Side-chain substitutions in a minibinder against a Bdellovibrio DUF19 protein

The target was a DUF19 domain-containing protein from Bdellovibrio sp.

Target sequence: MSVIYKSLILFGLILTAGFAQAKPFTACIQDTQIKHRMERDESIQACFKTHKAFLGSDNCFNQVRNLREAQQSANLSESLKFICFYEASIFQNIKTCLIRADEFKNADNHDEAVFHCYKQFQDKLTKKECNDTAKKLIYPAKKDYLLQHCANNY

Starting binder sequence: GLSDEQIRNQLAVVARALKAATERLGRPVTSDELEEIARRVLEAYAQVMDLSPPDVDEASVEKFLRLARAMKAWYDKHGGDPVDFLNQLD

In silico complex, binder last:
Amino acid sequence: MSVIYKSLILFGLILTAGFAQAKPFTACIQDTQIKHRMERDESIQACFKTHKAFLGSDNCFNQVRNLREAQQSANLSESLKFICFYEASIFQNIKTCLIRADEFKNADNHDEAVFHCYKQFQDKLTKKECNDTAKKLIYPAKKDYLLQHCANNY
Amino acid sequence: GLSDEQIRNQLAVVARALKAATERLGRPVTSDELEEIARRVLEAYAQVMDLSPPDVDEASVEKFLRLARAMKAWYDKHGGDPVDFLNQLD
Repeated sequence: MSVIYKSLILFGLILTAGFAQAKPFTACIQDTQIKHRMERDESIQACFKTHKAFLGSDNCFNQVRNLREAQQSANLSESLKFICFYEASIFQNIKTCLIRADEFKNADNHDEAVFHCYKQFQDKLTKKECNDTAKKLIYPAKKDYLLQHCANNY
Repeated sequence: GLSDEQIRNQLAVVARALKAATERLGRPVTSDELEEIARRVLEAYAQVMDLSPPDVDEASVEKFLRLARAMKAWYDKHGGDPVDFLNQLD
């Protein structure tokens, strides 16, 4: 056995270990299936957090939509969407951000996401874009507040 | 914490929302409905102004809600415009 053969085995192990340390998202989700429901749901959230850069915005939300556990639990679904929106997404403009804010079904989560979009882009908005953002808010008191703010400051 | 001017300005927003809600419902708002209106106004204010817990402390929130409840009680009794409650605080 040559030193080259042992060096190739060691190099292959190092390279494989480098990739194997980042368990694929699908395998991460599969490994949660044997856990008790509460532990399973926490582990699913950890999978999304660990793989947020790989998933990106569109794929992250698609994974939530297609996940049976999220279809069966509004709390889990909203928690995973939170990860997708705040951790996996980089929004290029207000329109893209507001489209993803609509993924939230809970009114508090939805309006918080809309305000996040406003704050991220507030220095780049026209008055019309400010008003259109405010109109996305579900709570009437918050909608009226932001509309008045747009009128006074844009 | 929030200044008296900040609290008064946001109570004026609550007054407008309180009047509009009363007219839409055709009845006085409940205490829970008022508290929801007041909390949503303050949340929107904090979001727009980028305020954090040291600025929006528990004492400021309690003072704001206490005054909002007093304004509702005044408005339920007197009618008219709930902003007039604020004019009487001076």

All structures, and every verdict on whether a change strengthened, weakened or maintained binding, came from computation rather than measurement.

The first mutant had alanine in place of Val83, in helix 4 of the binder, and predicted affinity rose sharply. Neither side chain made a lasting contact with the target, so the contacts did not explain the gain. An indirect effect on the binder's own packing was one possibility. Ala83 was carried forward.

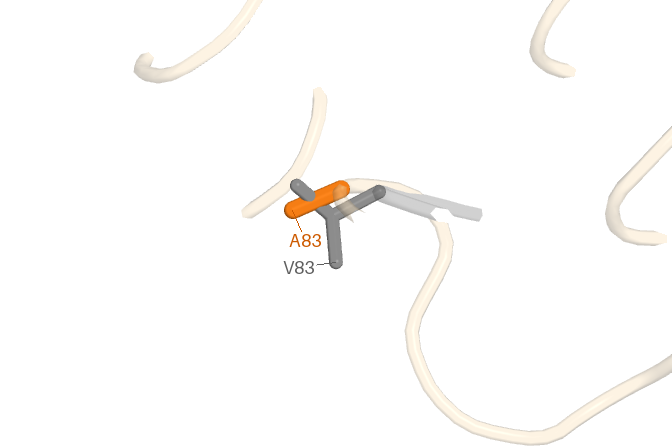
Alanine in place of binder Val83, with the old side chain gray and the new one orange; target residues, blue in close-ups, are too distant to appear here. Only one of the repeated predictions is pictured each time, with dashes for its possible hydrogen bonds; a bond that most other predictions lack is treated as absent in the text.

Leucine in place of Ala44, in binder helix 2, brought a steep fall in predicted affinity relative to the best design so far. The alanine had nestled against target Phe115, Lys142 and Tyr145, whereas the mutant could not be placed reliably on the target. A space suited to a methyl group probably could not take a bulky, branched side chain. Alanine stayed.

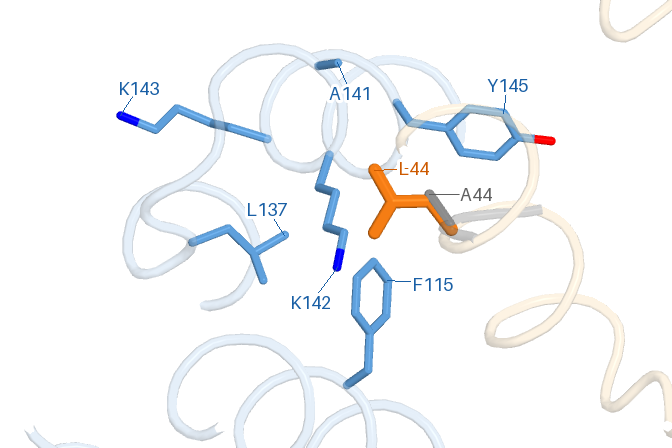
Leucine in place of binder Ala44, overlaid on the earlier design's pose among target residues including Phe115, Lys142 and Tyr145.

With glutamine in place of Arg40, also in helix 2, predicted affinity rose. The arginine had formed a salt bridge with target Asp108, hydrogen-bonded to Tyr139 and leaned on Tyr139 and Lys142, which put its positive charge near that of the lysine. Glutamine gave up the salt bridge and that hydrogen bond, but lay against target Tyr139, Ala141 and Lys142 and hydrogen-bonded to the Ala141 backbone. Relief of charge repulsion, together with the new bond, may have outweighed the losses. This mutant became the best design so far.

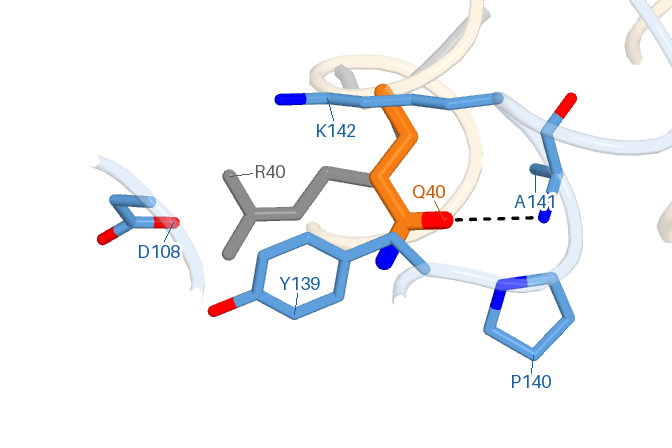
Glutamine in place of binder Arg40, with target Asp108, Tyr139, Ala141 and Lys142.

Methionine was then tried in place of Ala44, and predicted affinity fell. It touched the same target residues as alanine: Phe115, Lys142 and Tyr145. Elsewhere, binder Arg24 gained a contact with target Pro140, but binder Gln10 and Val48 no longer packed against target Tyr145, and binder Gln47 lost a hydrogen bond to target Lys119. The flexible methionine seemed to fit only by shifting the surrounding interface, and it was not kept.

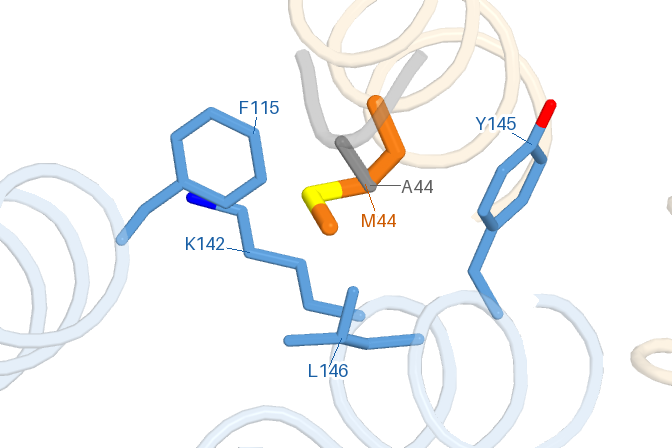
Methionine in place of binder Ala44, with target Phe115, Lys142, Tyr145 and Leu146.

Arginine in place of Leu25, in binder helix 1, produced a rise in predicted affinity. Neither residue engaged the target consistently, which left the gain without an explanation at the interface. Arg25 joined Ala83 and Gln40 in the best design so far.

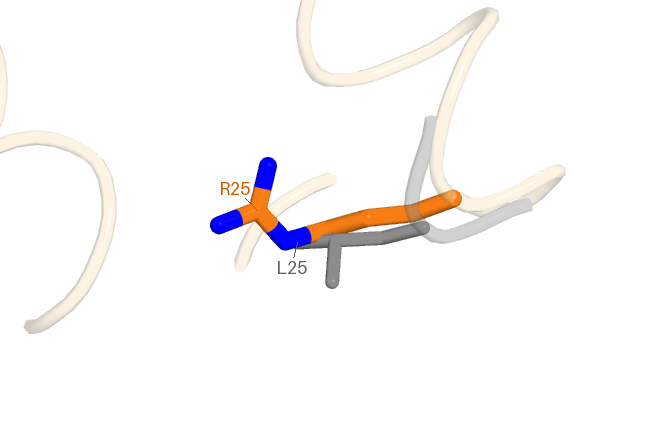
Arginine in place of binder Leu25, with no target residue near enough to show.

When glutamate stood in place of Asp55, in a binder loop, predicted affinity was essentially unchanged. The substitution preserved the negative charge and added one methylene group, and neither residue had a steady partner on the target, so a neutral result made chemical sense. Asp55 was retained.

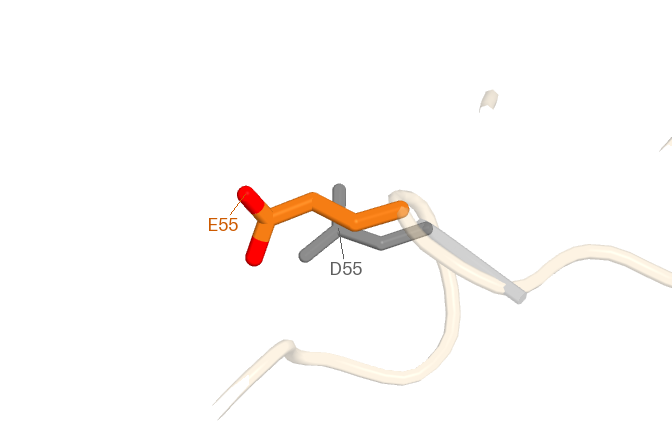
Glutamate in place of binder Asp55, with no target residue within drawing range.

The next mutant carried histidine in place of Ala44, and its predicted affinity fell a long way. In the best design so far, the alanine rested against target Lys142 and Tyr145. With histidine, no dependable bound arrangement emerged, presumably because the rigid ring needed more room than those neighbors allowed. The substitution was discarded.

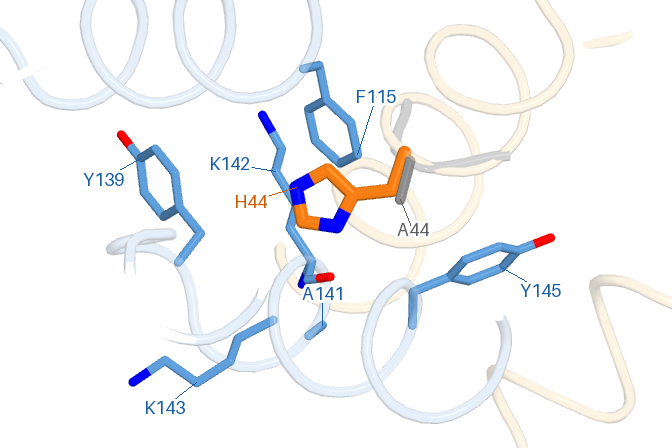
Histidine in place of binder Ala44, superimposed on the earlier design's pose near target Phe115, Tyr139, Lys142 and Tyr145.

Arginine in place of Glu43, in helix 2, made predicted affinity fall sharply. The glutamate had lain alongside target Lys142 and formed a salt bridge with it. Once the charge was reversed, the side chain paired with target Glu112 instead. Binder Ala44 picked up a contact with target Phe115, and binder Gln47 a hydrogen bond to target Glu112, but binder Gln40 lost its bond to the backbone of target Ala141, and binder Asp50 its packing against target Lys119. Evidently one salt bridge was not interchangeable with another, perhaps because changing partners disturbed neighboring contacts. Glu43 remained.

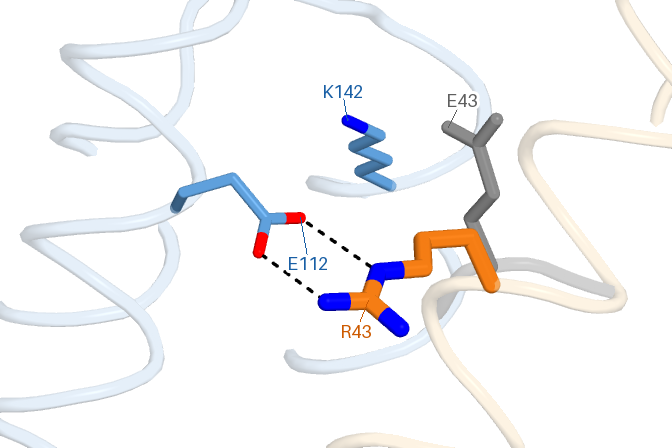
Arginine in place of binder Glu43, with target Glu112 and Lys142.

A mutant with arginine in place of Gln10, in helix 1, showed a large fall in predicted affinity. Glutamine had both packed against target Tyr145 and hydrogen-bonded to it, while arginine only grazed it. The shorter, neutral amide probably matched the position of the tyrosine better than a long, charged side chain could. Gln10 was kept.

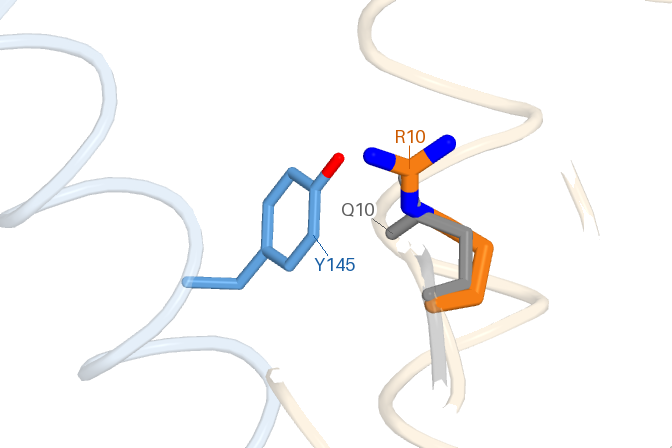
Arginine in place of binder Gln10, beside target Tyr145.

Two substitutions then came together, histidine in place of Gln40 and glutamine in place of the loop residue Asp50, and predicted affinity rose. His40 still lay against target Tyr139 and Lys142 but lacked the glutamine's contacts with Ala141, including the backbone hydrogen bond. Gln50 stayed against target Lys119 without the salt bridge that aspartate had made. A histidine ring might pack well beside a tyrosine, but the contacts, which showed only losses, did not account for the gain, and neither substitution could be credited alone. Both were carried forward.

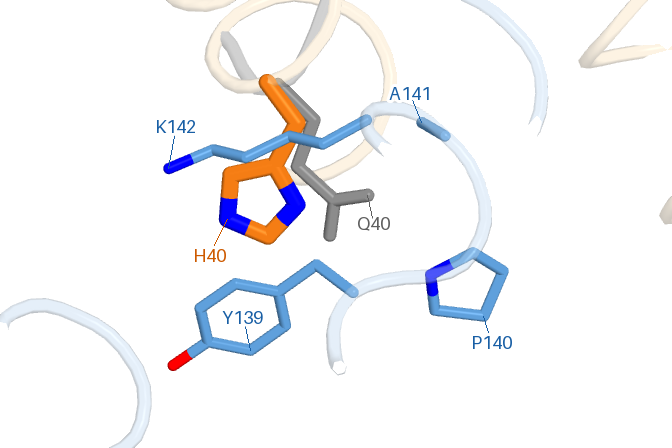
Histidine in place of binder Gln40, with target Tyr139, Pro140, Ala141 and Lys142.

Methionine in place of the new Gln50 left predicted affinity about level. Both side chains rested on target Lys119. Lysine has a hydrocarbon stem below its charged tip, and the tie suggested that contact with this stem mattered more than a polar group at position 50. The best design so far kept its glutamine.

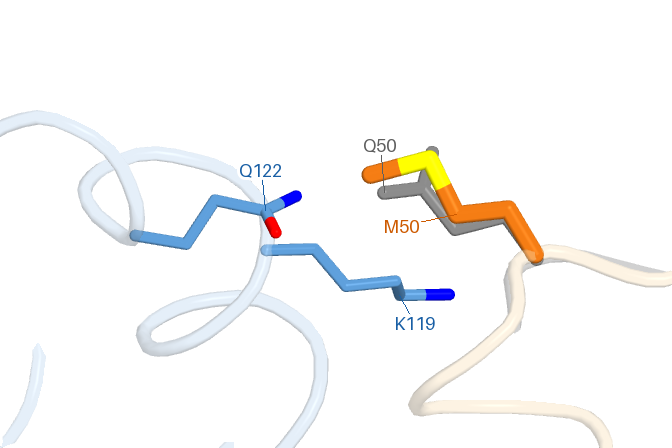
Methionine in place of binder Gln50, with target Lys119 and Gln122.

With glycine in place of Gln50, predicted affinity fell. Having no side chain, glycine lost the contact with target Lys119 that aspartate, glutamine and methionine had all made. This supported the idea that the packing was useful, although glycine might also have loosened the loop. Gln50 stayed.

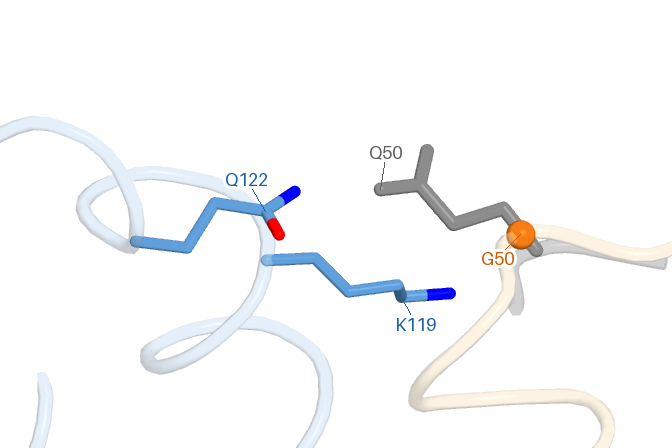
Glycine in place of binder Gln50, near target Lys119 and Gln122.

Another double mutant combined glycine in place of Ala44 with asparagine in place of Gln47, both in helix 2. Predicted affinity fell steeply. Where alanine had sat against target Lys142 and Tyr145, glycine merely brushed Phe115 and Tyr145. Asparagine preserved the glutamine's contact with target Phe115 and its hydrogen bond to Lys119. Lost packing at position 44 was a plausible cause, but both new residues also tend to form helices less readily than those they replaced, and their effects could not be separated. Neither was adopted.

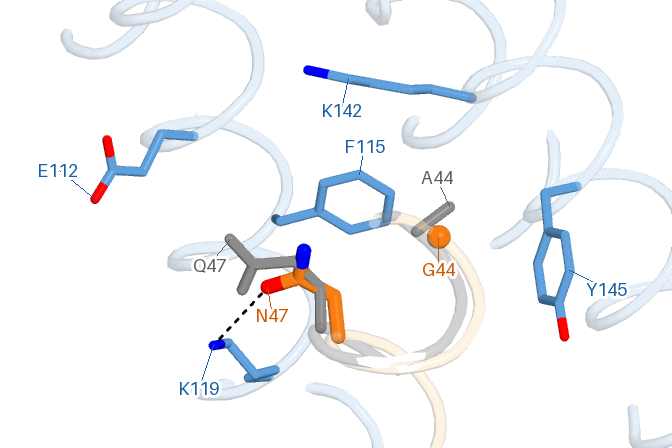
Glycine in place of binder Ala44 and asparagine in place of binder Gln47, with target Glu112, Phe115, Lys119, Lys142 and Tyr145.

Glutamine in place of Ala44 led to a large fall in predicted affinity. The alanine's fit against target Lys142 and Tyr145 gave way to a complex too uncertain to interpret. Every larger residue tried here, polar or nonpolar, had fared worse than alanine, which pointed to size as the likely constraint. Ala44 was retained.

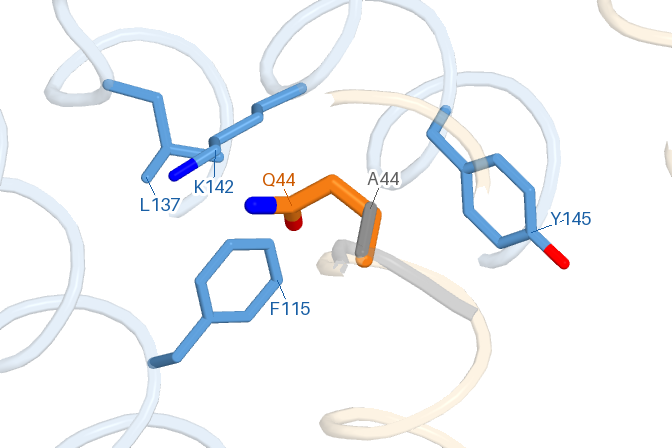
Glutamine in place of binder Ala44, laid over the earlier design's pose with target Phe115, Leu137, Lys142 and Tyr145.

When lysine was put in place of Gln47, predicted affinity fell greatly. The lysine still touched target Phe115, but it traded the glutamine's hydrogen bond to target Lys119 for a salt bridge with target Glu112, and binder Gln50 gained a hydrogen bond to target Gln122. An amide can accept a hydrogen bond from a lysine, whereas a second charged lysine cannot and may repel it. The new interactions apparently did not compensate, and Gln47 stayed.

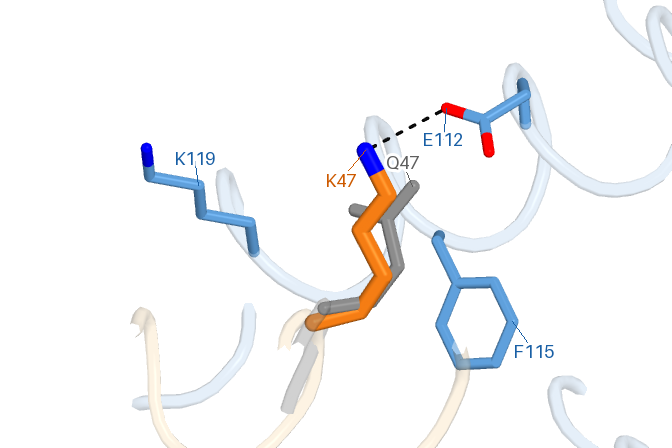
Lysine in place of binder Gln47, with target Glu112, Phe115 and Lys119.

The best design overall had arginine in place of Leu25, histidine in place of Arg40, glutamine in place of Asp50 and alanine in place of Val83. Its predicted affinity was far above that of the starting design, and its interface was modelled with confidence.

Final binder sequence: GLSDEQIRNQLAVVARALKAATERRGRPVTSDELEEIARHVLEAYAQVMQLSPPDVDEASVEKFLRLARAMKAWYDKHGGDPADFLNQLD

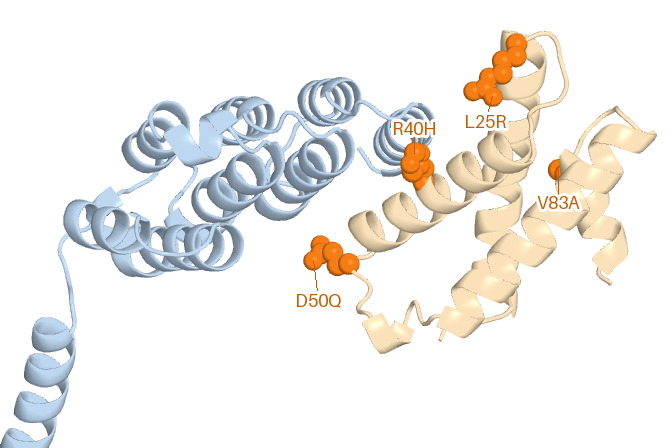
The whole final complex, with the target pale blue, the binder pale orange and the side chains that differ from the start as orange spheres.

The predictions favored a binder that surrounded target Tyr145, using Gln10 and Val13 from helix 1 and Val41, Ala44, Tyr45 and Val48 from helix 2, with Val48 also reaching target His149. Of these, only positions 10 and 44 were varied, and they did best with a hydrogen-bonding glutamine and a small alanine, respectively. Beside target Lys142, the preference was for acidic Glu43 and for glutamine or histidine at position 40, against target Tyr139. Binder Gln47 supplied a neutral amide spanning target Phe115 and Lys119, and at position 50 glutamine and methionine served about equally against Lys119. Arg25 and Ala83 were favored too, for reasons the contacts did not reveal.

The predictions argued against anything larger than alanine at position 44, against glycine at 50, and against the pairing of Gly44 with Asn47. They also disfavored arginine at 10, 40 or 43 and lysine at 47, even where the positive charge found a salt bridge on this lysine-bearing face of the target.